A methionine on a loop of the target lay at the heart of this site, with several binder side chains gathered around it and a lysine close by. The target was an RlpA-like double-psi beta-barrel domain-containing protein from Diaporthe, and the binder was a 76-residue minibinder.

Target sequence: MKSTTTILLTLLTALTTAAPLEPQADNNPPSPSAVLLERRSQTGKMTHYTPGQGSCGRTHTENDLVVAISQGMYGTHPNPNASPMCAKSASIKCGGKTINAAIVDKCMSCGNADIDVSPAVFKQCASLGAGFITVTWDVVQRK

Starting binder: QPPLLAFFGGSFSPEQKRRLRELARENPELTRKAFPNFPDLVEAVRQMDPSDFRRMMENPELRPLMERIARIAAEQ

The predicted pose of the binder on its target:
């Protein structure tokens, strides 16, 4: 008959397991923020175009905030609609402003960091008659 | 209007490839402006989709080259 002592010890151990909000959750490594920390600003020419049916498979107009990116950044896909870039946006800086434009199209004539935007985007930065301006921009997640 | 150009991985006859390369040699500056990332016009045209073609046809500077490309791609 030595059962009582064993039961008390077991109950005490159960309390100890409840104590650790141990930083197990806090020890999660920073996500390999390679995506966040290694995203690089681009500097290139921004031109303008009249949108229509784009490489991402959707149709837009000159009044939509949309952008076409270079073939090098868009990538090569058997179905062009399947580019992961079609789920992303460009955050474009010009004249002290930041403009977000959905990535919807591919631009074969663009240099790697150049972009081609709807008139609705371009007019926020310069007159359409300017032809092009130099901008900095980043690929960002679409909200 | 469906494009006359092949979509991704489209196949060109040896004669079509020769004519595309001749067009690029005859128009080196314009070809470089149109396709800065492609040393071979055959490969550039193979990567083109309908949106690319439309956008480049709307550019008056590039349109004459694009019209020549379209005629070559439509021949067979």
């Amino acid at each position: 008959m030595k059962s009582t002592t064993t039961i008390l010890l077991t109950l005490l151990t159960a309390l100890t397991t409840a104590a650790p909000l141990e930083p197990q959750a806090d020890n999660n490594p920073p996500s390999p923020s390679a995506v966040l920390l290694e995203r690089r600003s681009q500097t290139g020419k921004m031109t303008h175009y009249t949108p229509g049916q784009g490489s991402c498979g959707r149709t837009h107009t000159e009044n939509d905030l949309v952008v076409a990116i270079s073939q090098g950044m868009y990538g090569t896909h058997p179905n062009p609609n399947a580019s992961p870039m079609c789920a992303k946006s460009a955050s474009i800086k010009c004249g002290g402003k930041t403009i977000n434009a959905a990535i919807v199209d591919k631009c074969m004539s663009c240099g790697n960091a150049d972009i081609d935007v709807s008139p609705a985007v371009f007019k926020q930065c310069a007159s359409l008659g300017a032809g092009f301006i130099t901008v900095t921009w980043d690929v960002v997640q679409r909200k | 209007q469906p494009p006359l150009l092949a979509f991704f991985g489209g196949s060109f006859s040896p004669e079509q490839k020769r004519r595309l390369r001749e067009l690029a040699r005859e128009n080196p500056e314009l070809t470089r402006k149109a396709f800065p990332n492609f040393p071979d016009l055959v490969e550039a045209v193979r990567q083109m989709d309908p949106s690319d073609f439309r956008r480049m046809m709307e550019n008056p500077e590039l349109r004459p080259l694009m019209e020549r490309i379209a005629r070559i791609a439509a021949e067979q």

All structures and outcomes were computed rather than measured, with each effect judged by comparing predicted interfaces. A script made each trial's edits on the working design, meaning the best binder up to that point.

## Trial 1: N37I

N37I replaced a binder loop asparagine that hydrogen-bonded to the backbone of target C110. With this edit, the binder was predicted to bind far less avidly, and N37 stayed. The variant could not be placed reliably on the target. Isoleucine's side chain cannot form hydrogen bonds, so it probably made a poor partner for exposed backbone.

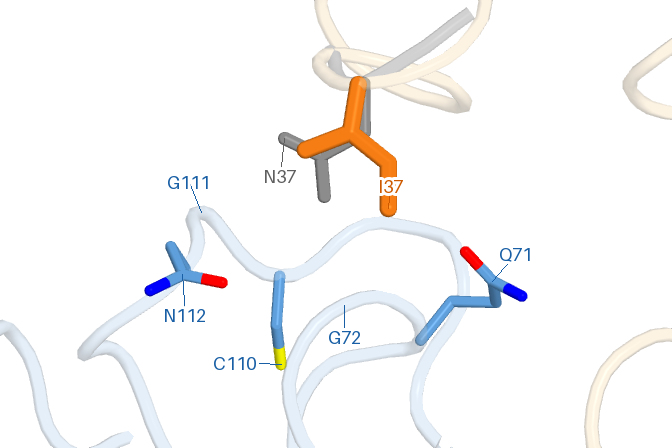
N37I laid onto the earlier pose, with the old side chain gray, the new one orange, and target Q71, G72, C110, G111 and N112 blue. In every panel, a dashed line is a polar contact in that particular model; the description keeps to bonds found in a majority of the models.

## Trial 2: Q1Y+N27E+E58H

Binder loop residues Q1 and N27 had no lasting target contact, and E58 in helix 5 only grazed target T50. Carrying Q1Y+N27E+E58H, the modelled complex appeared about as stable as the working design's, and the edits were not kept. None of the new side chains engaged the target, which may explain the result, although binder M56 now rested against target M108.

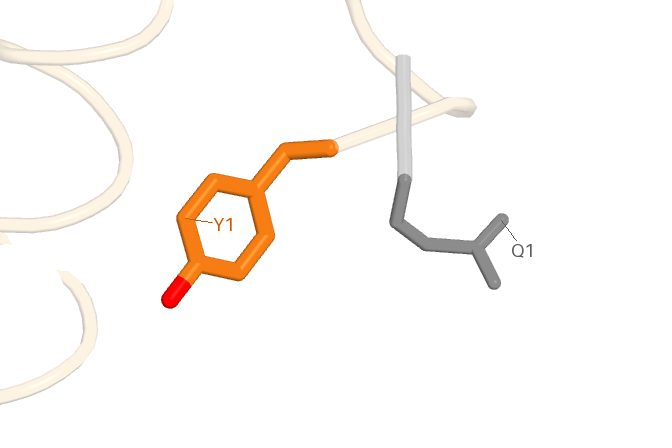
Q1Y, with the old binder laid onto the new pose and no target residue near enough to draw.

## Trial 3: F38T

F38T removed a binder loop ring that lay against target Q71 and M108. The variant's predicted affinity came out behind the working design's, so F38 remained. No dependable pose emerged. Threonine was probably too short and polar to cover that surface.

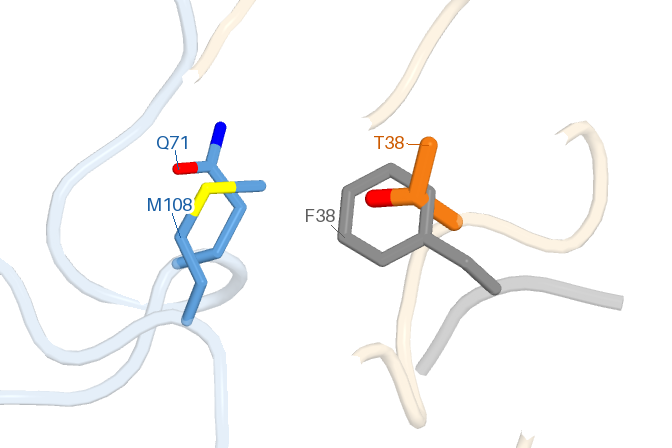
F38T beside target Q71 and M108.

## Trial 4: F35L+R54G+R55E

Binder loop residue F35 leaned on target M108, and R54 in helix 5 hydrogen-bonded to the backbone of target T50. Its neighbour R55 lay against target Y49, C107 and D116, bonded to the K106 backbone and formed a salt bridge with D116. Predicted binding with F35L+R54G+R55E worsened sharply, and the set was dropped.

The pose became uncertain. Glutamate at position 55 could repel target D116, and glycine could loosen the helix, but the loss could not be assigned to one edit.

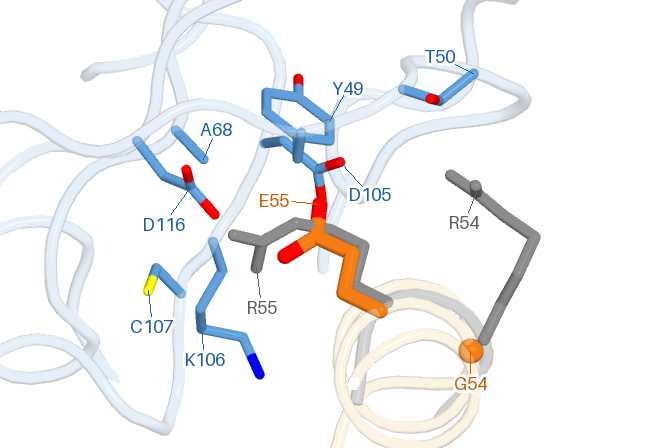
R55E and R54G laid onto the earlier pose, near target Y49, T50, K106, C107 and D116.

## Trial 5: F35S+A44L+L62P

Binder F35 touched target M108, while binder A44 (helix 4) and L62 (helix 6) only brushed target M108 and S109, respectively. In the modelled complex, F35S+A44L+L62P was an affinity-reducing change and was discarded. The binder found no clear placement. Losing the ring, adding bulk at position 44 and putting proline in a helix could each have contributed.

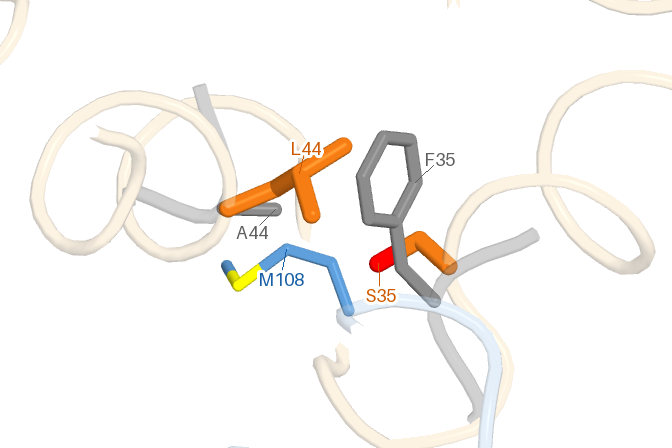
F35S and A44L around target M108.

## Trial 6: F38T+R54S+R55N

Binder F38 covered target Q71 and M108, binder R54 reached the target T50 backbone, and binder R55 paired with target D116. With F38T+R54S+R55N, the binder was expected to bind far less avidly, and the working design stood. No trustworthy pose was found. The drop exceeded that of F38T alone, suggesting that one or both arginines mattered.

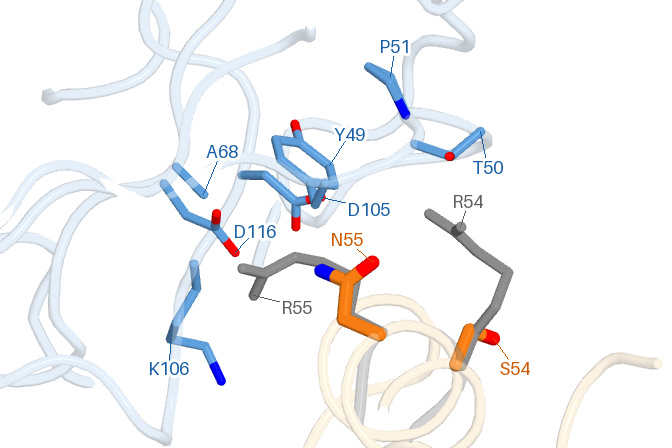
R55N and R54S laid onto the earlier pose, near target Y49, T50, D105, K106 and D116.

## Trial 7: Q1Y+N37Q+E58H

Binder Q1 made no steady contact, N37 bonded to the backbone of target C110, and binder E58 skimmed target T50. Carrying Q1Y+N37Q+E58H, the modelled complex appeared far more stable, and this variant became the working design.

Binder Q37 hydrogen-bonded to the backbone of target Q71 and G72, and both bonded to and rested on target N112. Binder R54 gained a bond to the backbone of target Q53. Glutamine's extra methylene probably brought the amide within reach of better partners. N37Q was not tried alone, but it was the likeliest cause, since binder Y1 and H58 stayed clear of the target and had been part of the neutral trial 2.

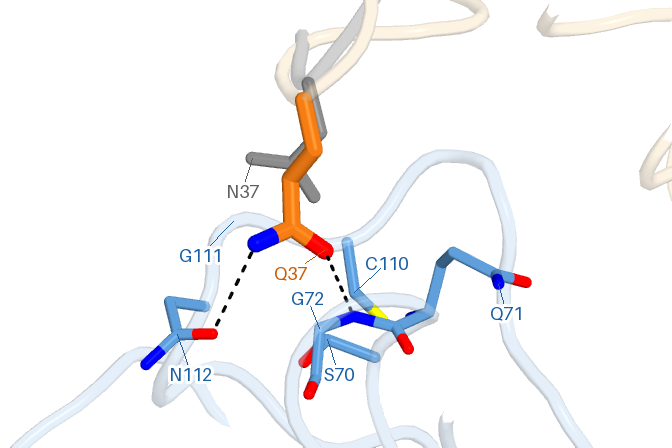
N37Q among target S70, Q71, G72, C110, G111 and N112.

## Trial 8: S11E

S11E changed a binder loop serine with no regular target contact. The variant's computed affinity came out ahead of the working design's, and the edit was carried forward. E11 did not engage the target either, and binder D52 stopped packing against target K106 while keeping their salt bridge. The contacts did not explain the gain.

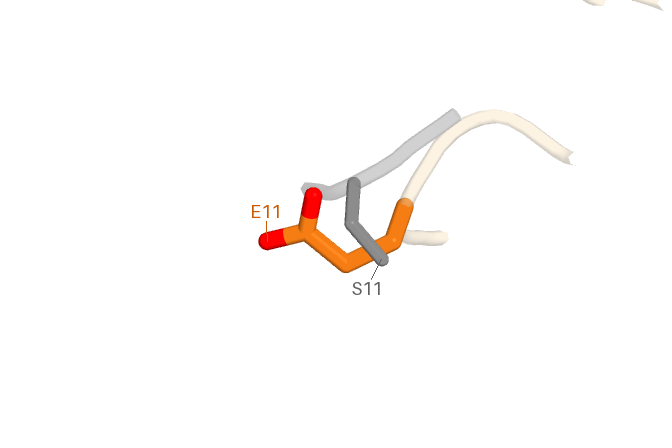
S11E, with no target residue close enough to draw.

## Trial 9: R68E

R68E reversed a charge in binder helix 6, where the arginine had no stable target partner. Predicted binding held, and the edit was not adopted. The glutamate found no partner either, so this charge seemed to matter little.

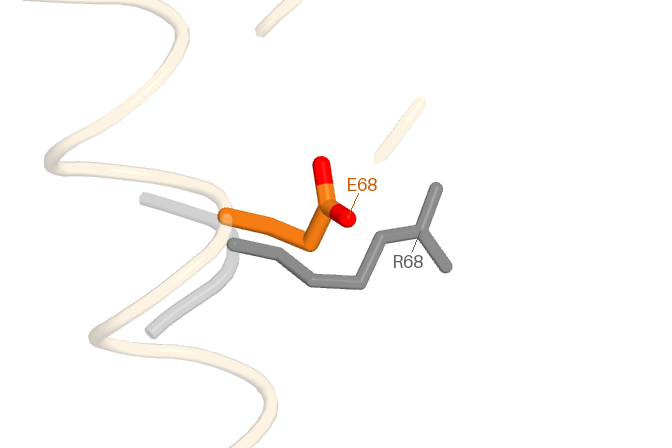
R68E, with no target residue in drawing range.

## Trial 10: R32K

R32K replaced an arginine in binder helix 3 that lacked any consistent target contact. In the computed complex it was an affinity-neutral change, and R32 stayed. Lysine kept the charge and also stayed off the target, probably leaving the interface undisturbed.

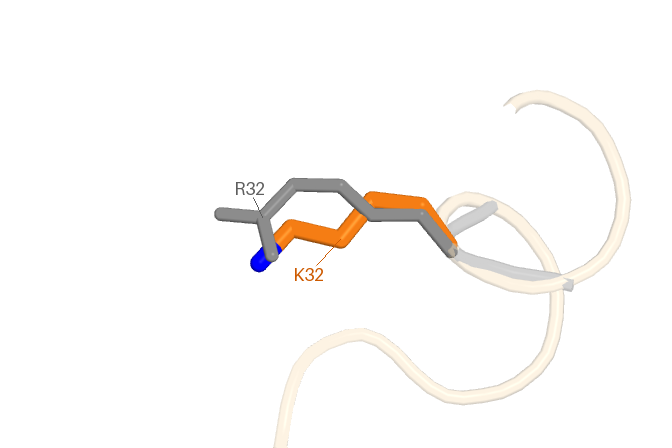
R32K, with no target residue near enough to show.

## Trial 11: D52Y

D52Y replaced an aspartate in binder helix 5 that formed a salt bridge with target K106 and touched target M108. With it, the binder was predicted to bind far less avidly, so D52 was retained. The variant had no well-defined pose. Tyrosine removed the charge and was probably too bulky for this spot.

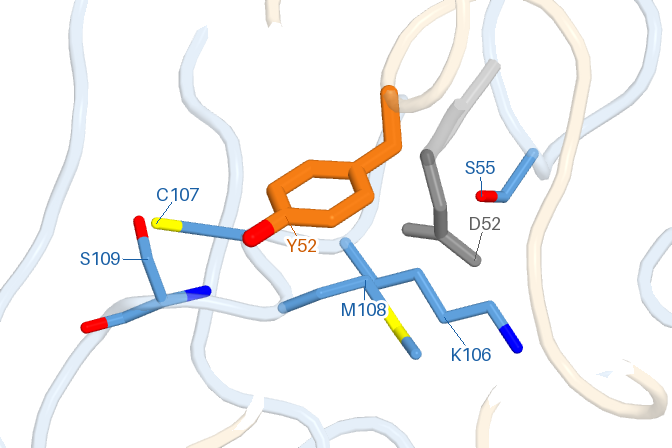
D52Y near target S55, K106, C107, M108 and S109.

## Trial 12: P3M+A34H+D49H

Binder P3 sat in a loop without steady contact, and A34 in helix 3 grazed target M108 and S109. Binder loop residue D49 hydrogen-bonded to target S55, lay against target P80 and formed a salt bridge with target K106. Carrying P3M+A34H+D49H, the modelled complex appeared far less stable, and the edits were set aside.

Binder M3 and H34 behaved like their predecessors. H49 lay along target Q53, G54 and S55 and bonded to the G54 backbone, but the salt bridge was gone. Binder Q37 also lost its bonds to target Q71 and N112, and binder P36 left target S109. The missing charge pair was a plausible cause, though not an isolated one.

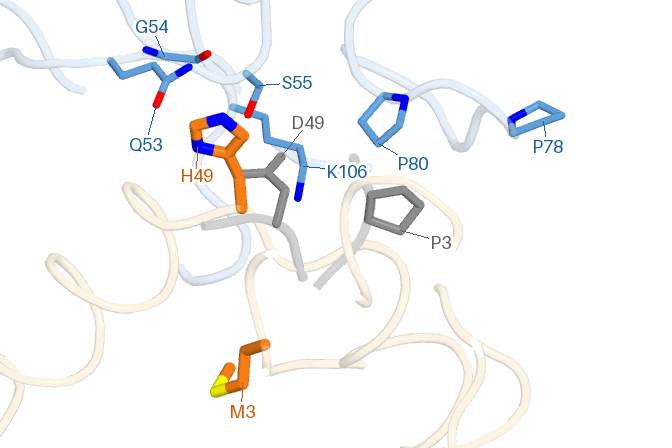
D49H and P3M, with target Q53, G54, S55, P80 and K106.

## Trial 13: N27E

N27E altered a binder loop asparagine that had no lasting hold on the target. Its predicted affinity came out about even with the working design's, and it was left out. E27 made no steady contact, and its neutrality suggested that it had not masked a benefit from the other edits in trial 2.

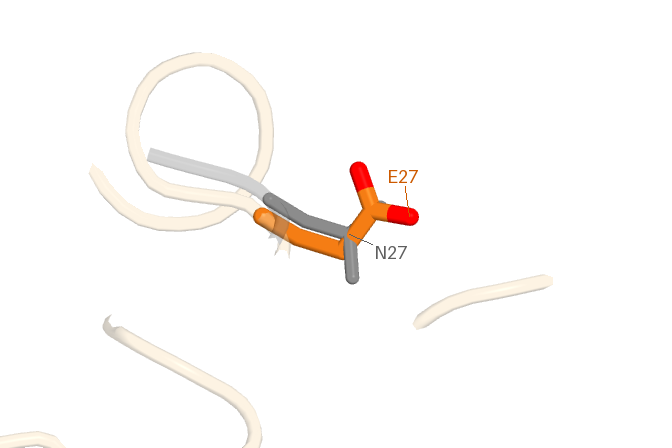
N27E, with no target residue close enough to appear.

## Trial 14: R54E

R54E reversed the charge of a binder helix 5 arginine that now rested on target G52 and bonded to the target Q53 backbone. Computed binding worsened, and R54 stayed. E54 made no steady contact, binder S51 lost its own bond to target Q53, and binder D52 came close to the like-charged target D105. Glutamate probably failed as a substitute because it cannot donate a hydrogen bond and added negative charge to an already acidic stretch.

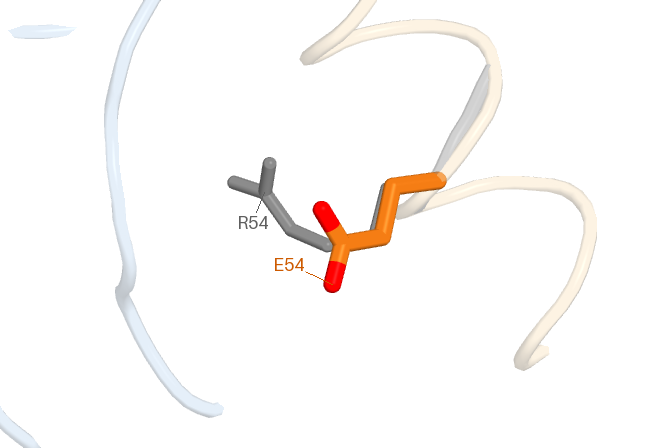
R54E, with the old binder laid onto the new pose and no target residue near enough to draw.

## Trial 15: Y1E+F38M+L62F

Binder Y1 had no steady partner, F38 lay on target Q71 and M108, and binder L62 just reached target S109. In the modelled complex, Y1E+F38M+L62F was an affinity-neutral change and was not taken up.

Binder E1 stayed free, and M38 kept the contact with target Q71 but not M108. Binder F62 settled on target S109, and binder Q37 gained a bond to target S70. Long, nonpolar methionine may have stood in for the ring better than threonine, or the new contacts may have offset a loss.

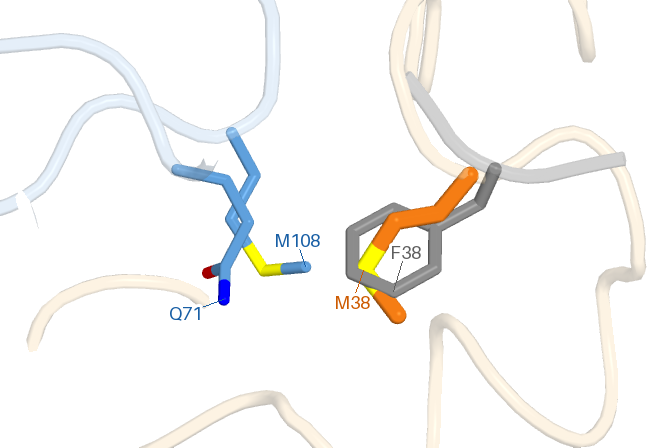
F38M beside target Q71 and M108.

## Trial 16: D49E

D49E lengthened the binder loop aspartate that met target S55, P80 and K106. With it, the binder was expected to bind far less avidly, and D49 was kept. E49 preserved the S55 and P80 contacts but lost the salt bridge, while binder S51 came away from target Q53 and G54. As histidine had also lost this bridge, the position seemed to need both aspartate's charge and its short reach.

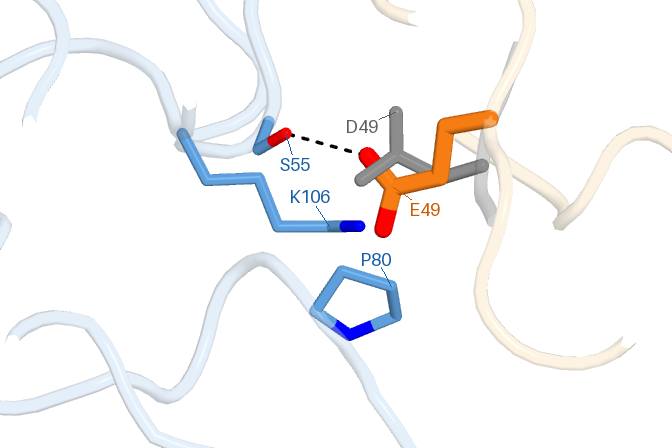
D49E with target S55, P80 and K106.

## Trial 17: K33Y+F35L+Q37V

Binder K33 in helix 3 brushed target S109, binder F35 rested on target M108, and binder Q37 bonded to target Q71, G72 and N112. The predicted affinity of K33Y+F35L+Q37V came out far behind, leaving the working design unchanged.

The pose shifted. On the binder, Y33 only grazed target M108 and S109, L35 lost steady contact, and V37 merely leaned on target Q71. Binder M56 met target S109 as binder P36 left it, and binder S51 lost its bond to target Q53. Removing the amide at position 37 echoed N37I, but the other edits may have shared the cost.

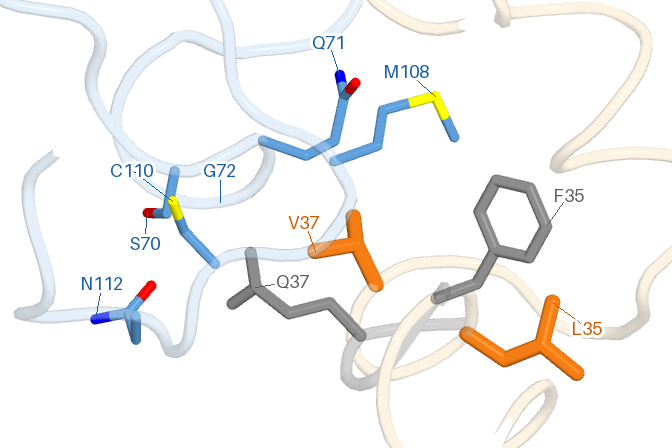
Q37V and F35L near target S70, Q71, G72, M108, C110 and N112.

## The resulting design

The best design was the starting binder with Q1Y+S11E+N37Q+E58H. It was predicted to bind far better than the start, with a confidently modelled interface.

Final binder: YPPLLAFFGGEFSPEQKRRLRELARENPELTRKAFPQFPDLVEAVRQMDPSDFRRMMHNPELRPLMERIARIAAEQ

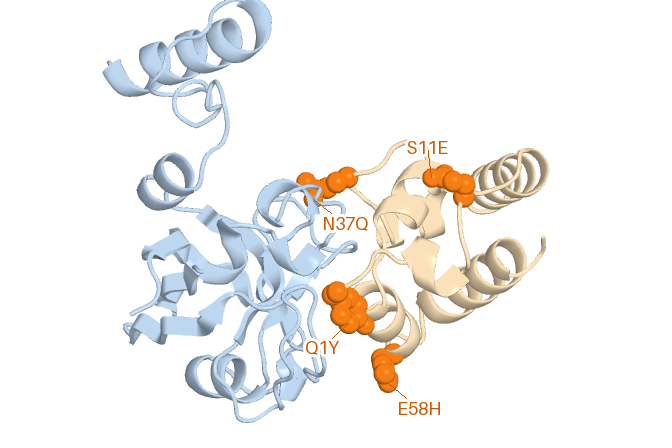
The whole final complex, with the target pale blue, the binder pale orange and the side chains that differ from the start as orange spheres.

## What the target wants

The predictions favored nonpolar cover around target M108 and S109, supplied by binder F35, P36, F38 and M48. Position 38 suited a large hydrophobic side chain. Every variant lacking F35 fared worse, though each carried other edits too. Position 37 did best with glutamine, a long amide able to reach target Q71, G72 and N112.

They also favored aspartates at binder positions 49 and 52, paired with target K106. Beside these, binder R54 bonded to the target Q53 backbone and binder R55 paired with target D116, although R55 was only edited in combination. Binder S51, bonded to target Q53 and D105, was never varied.

The changes to avoid, by these predictions, were branched hydrophobic residues at binder position 37, a small polar one at 38, a longer acid at 49, an aromatic ring at 52 and loss of the arginines at 54 and 55. Edits confined to positions outside the interface were mostly neutral, apart from the unexplained predicted gain with S11E.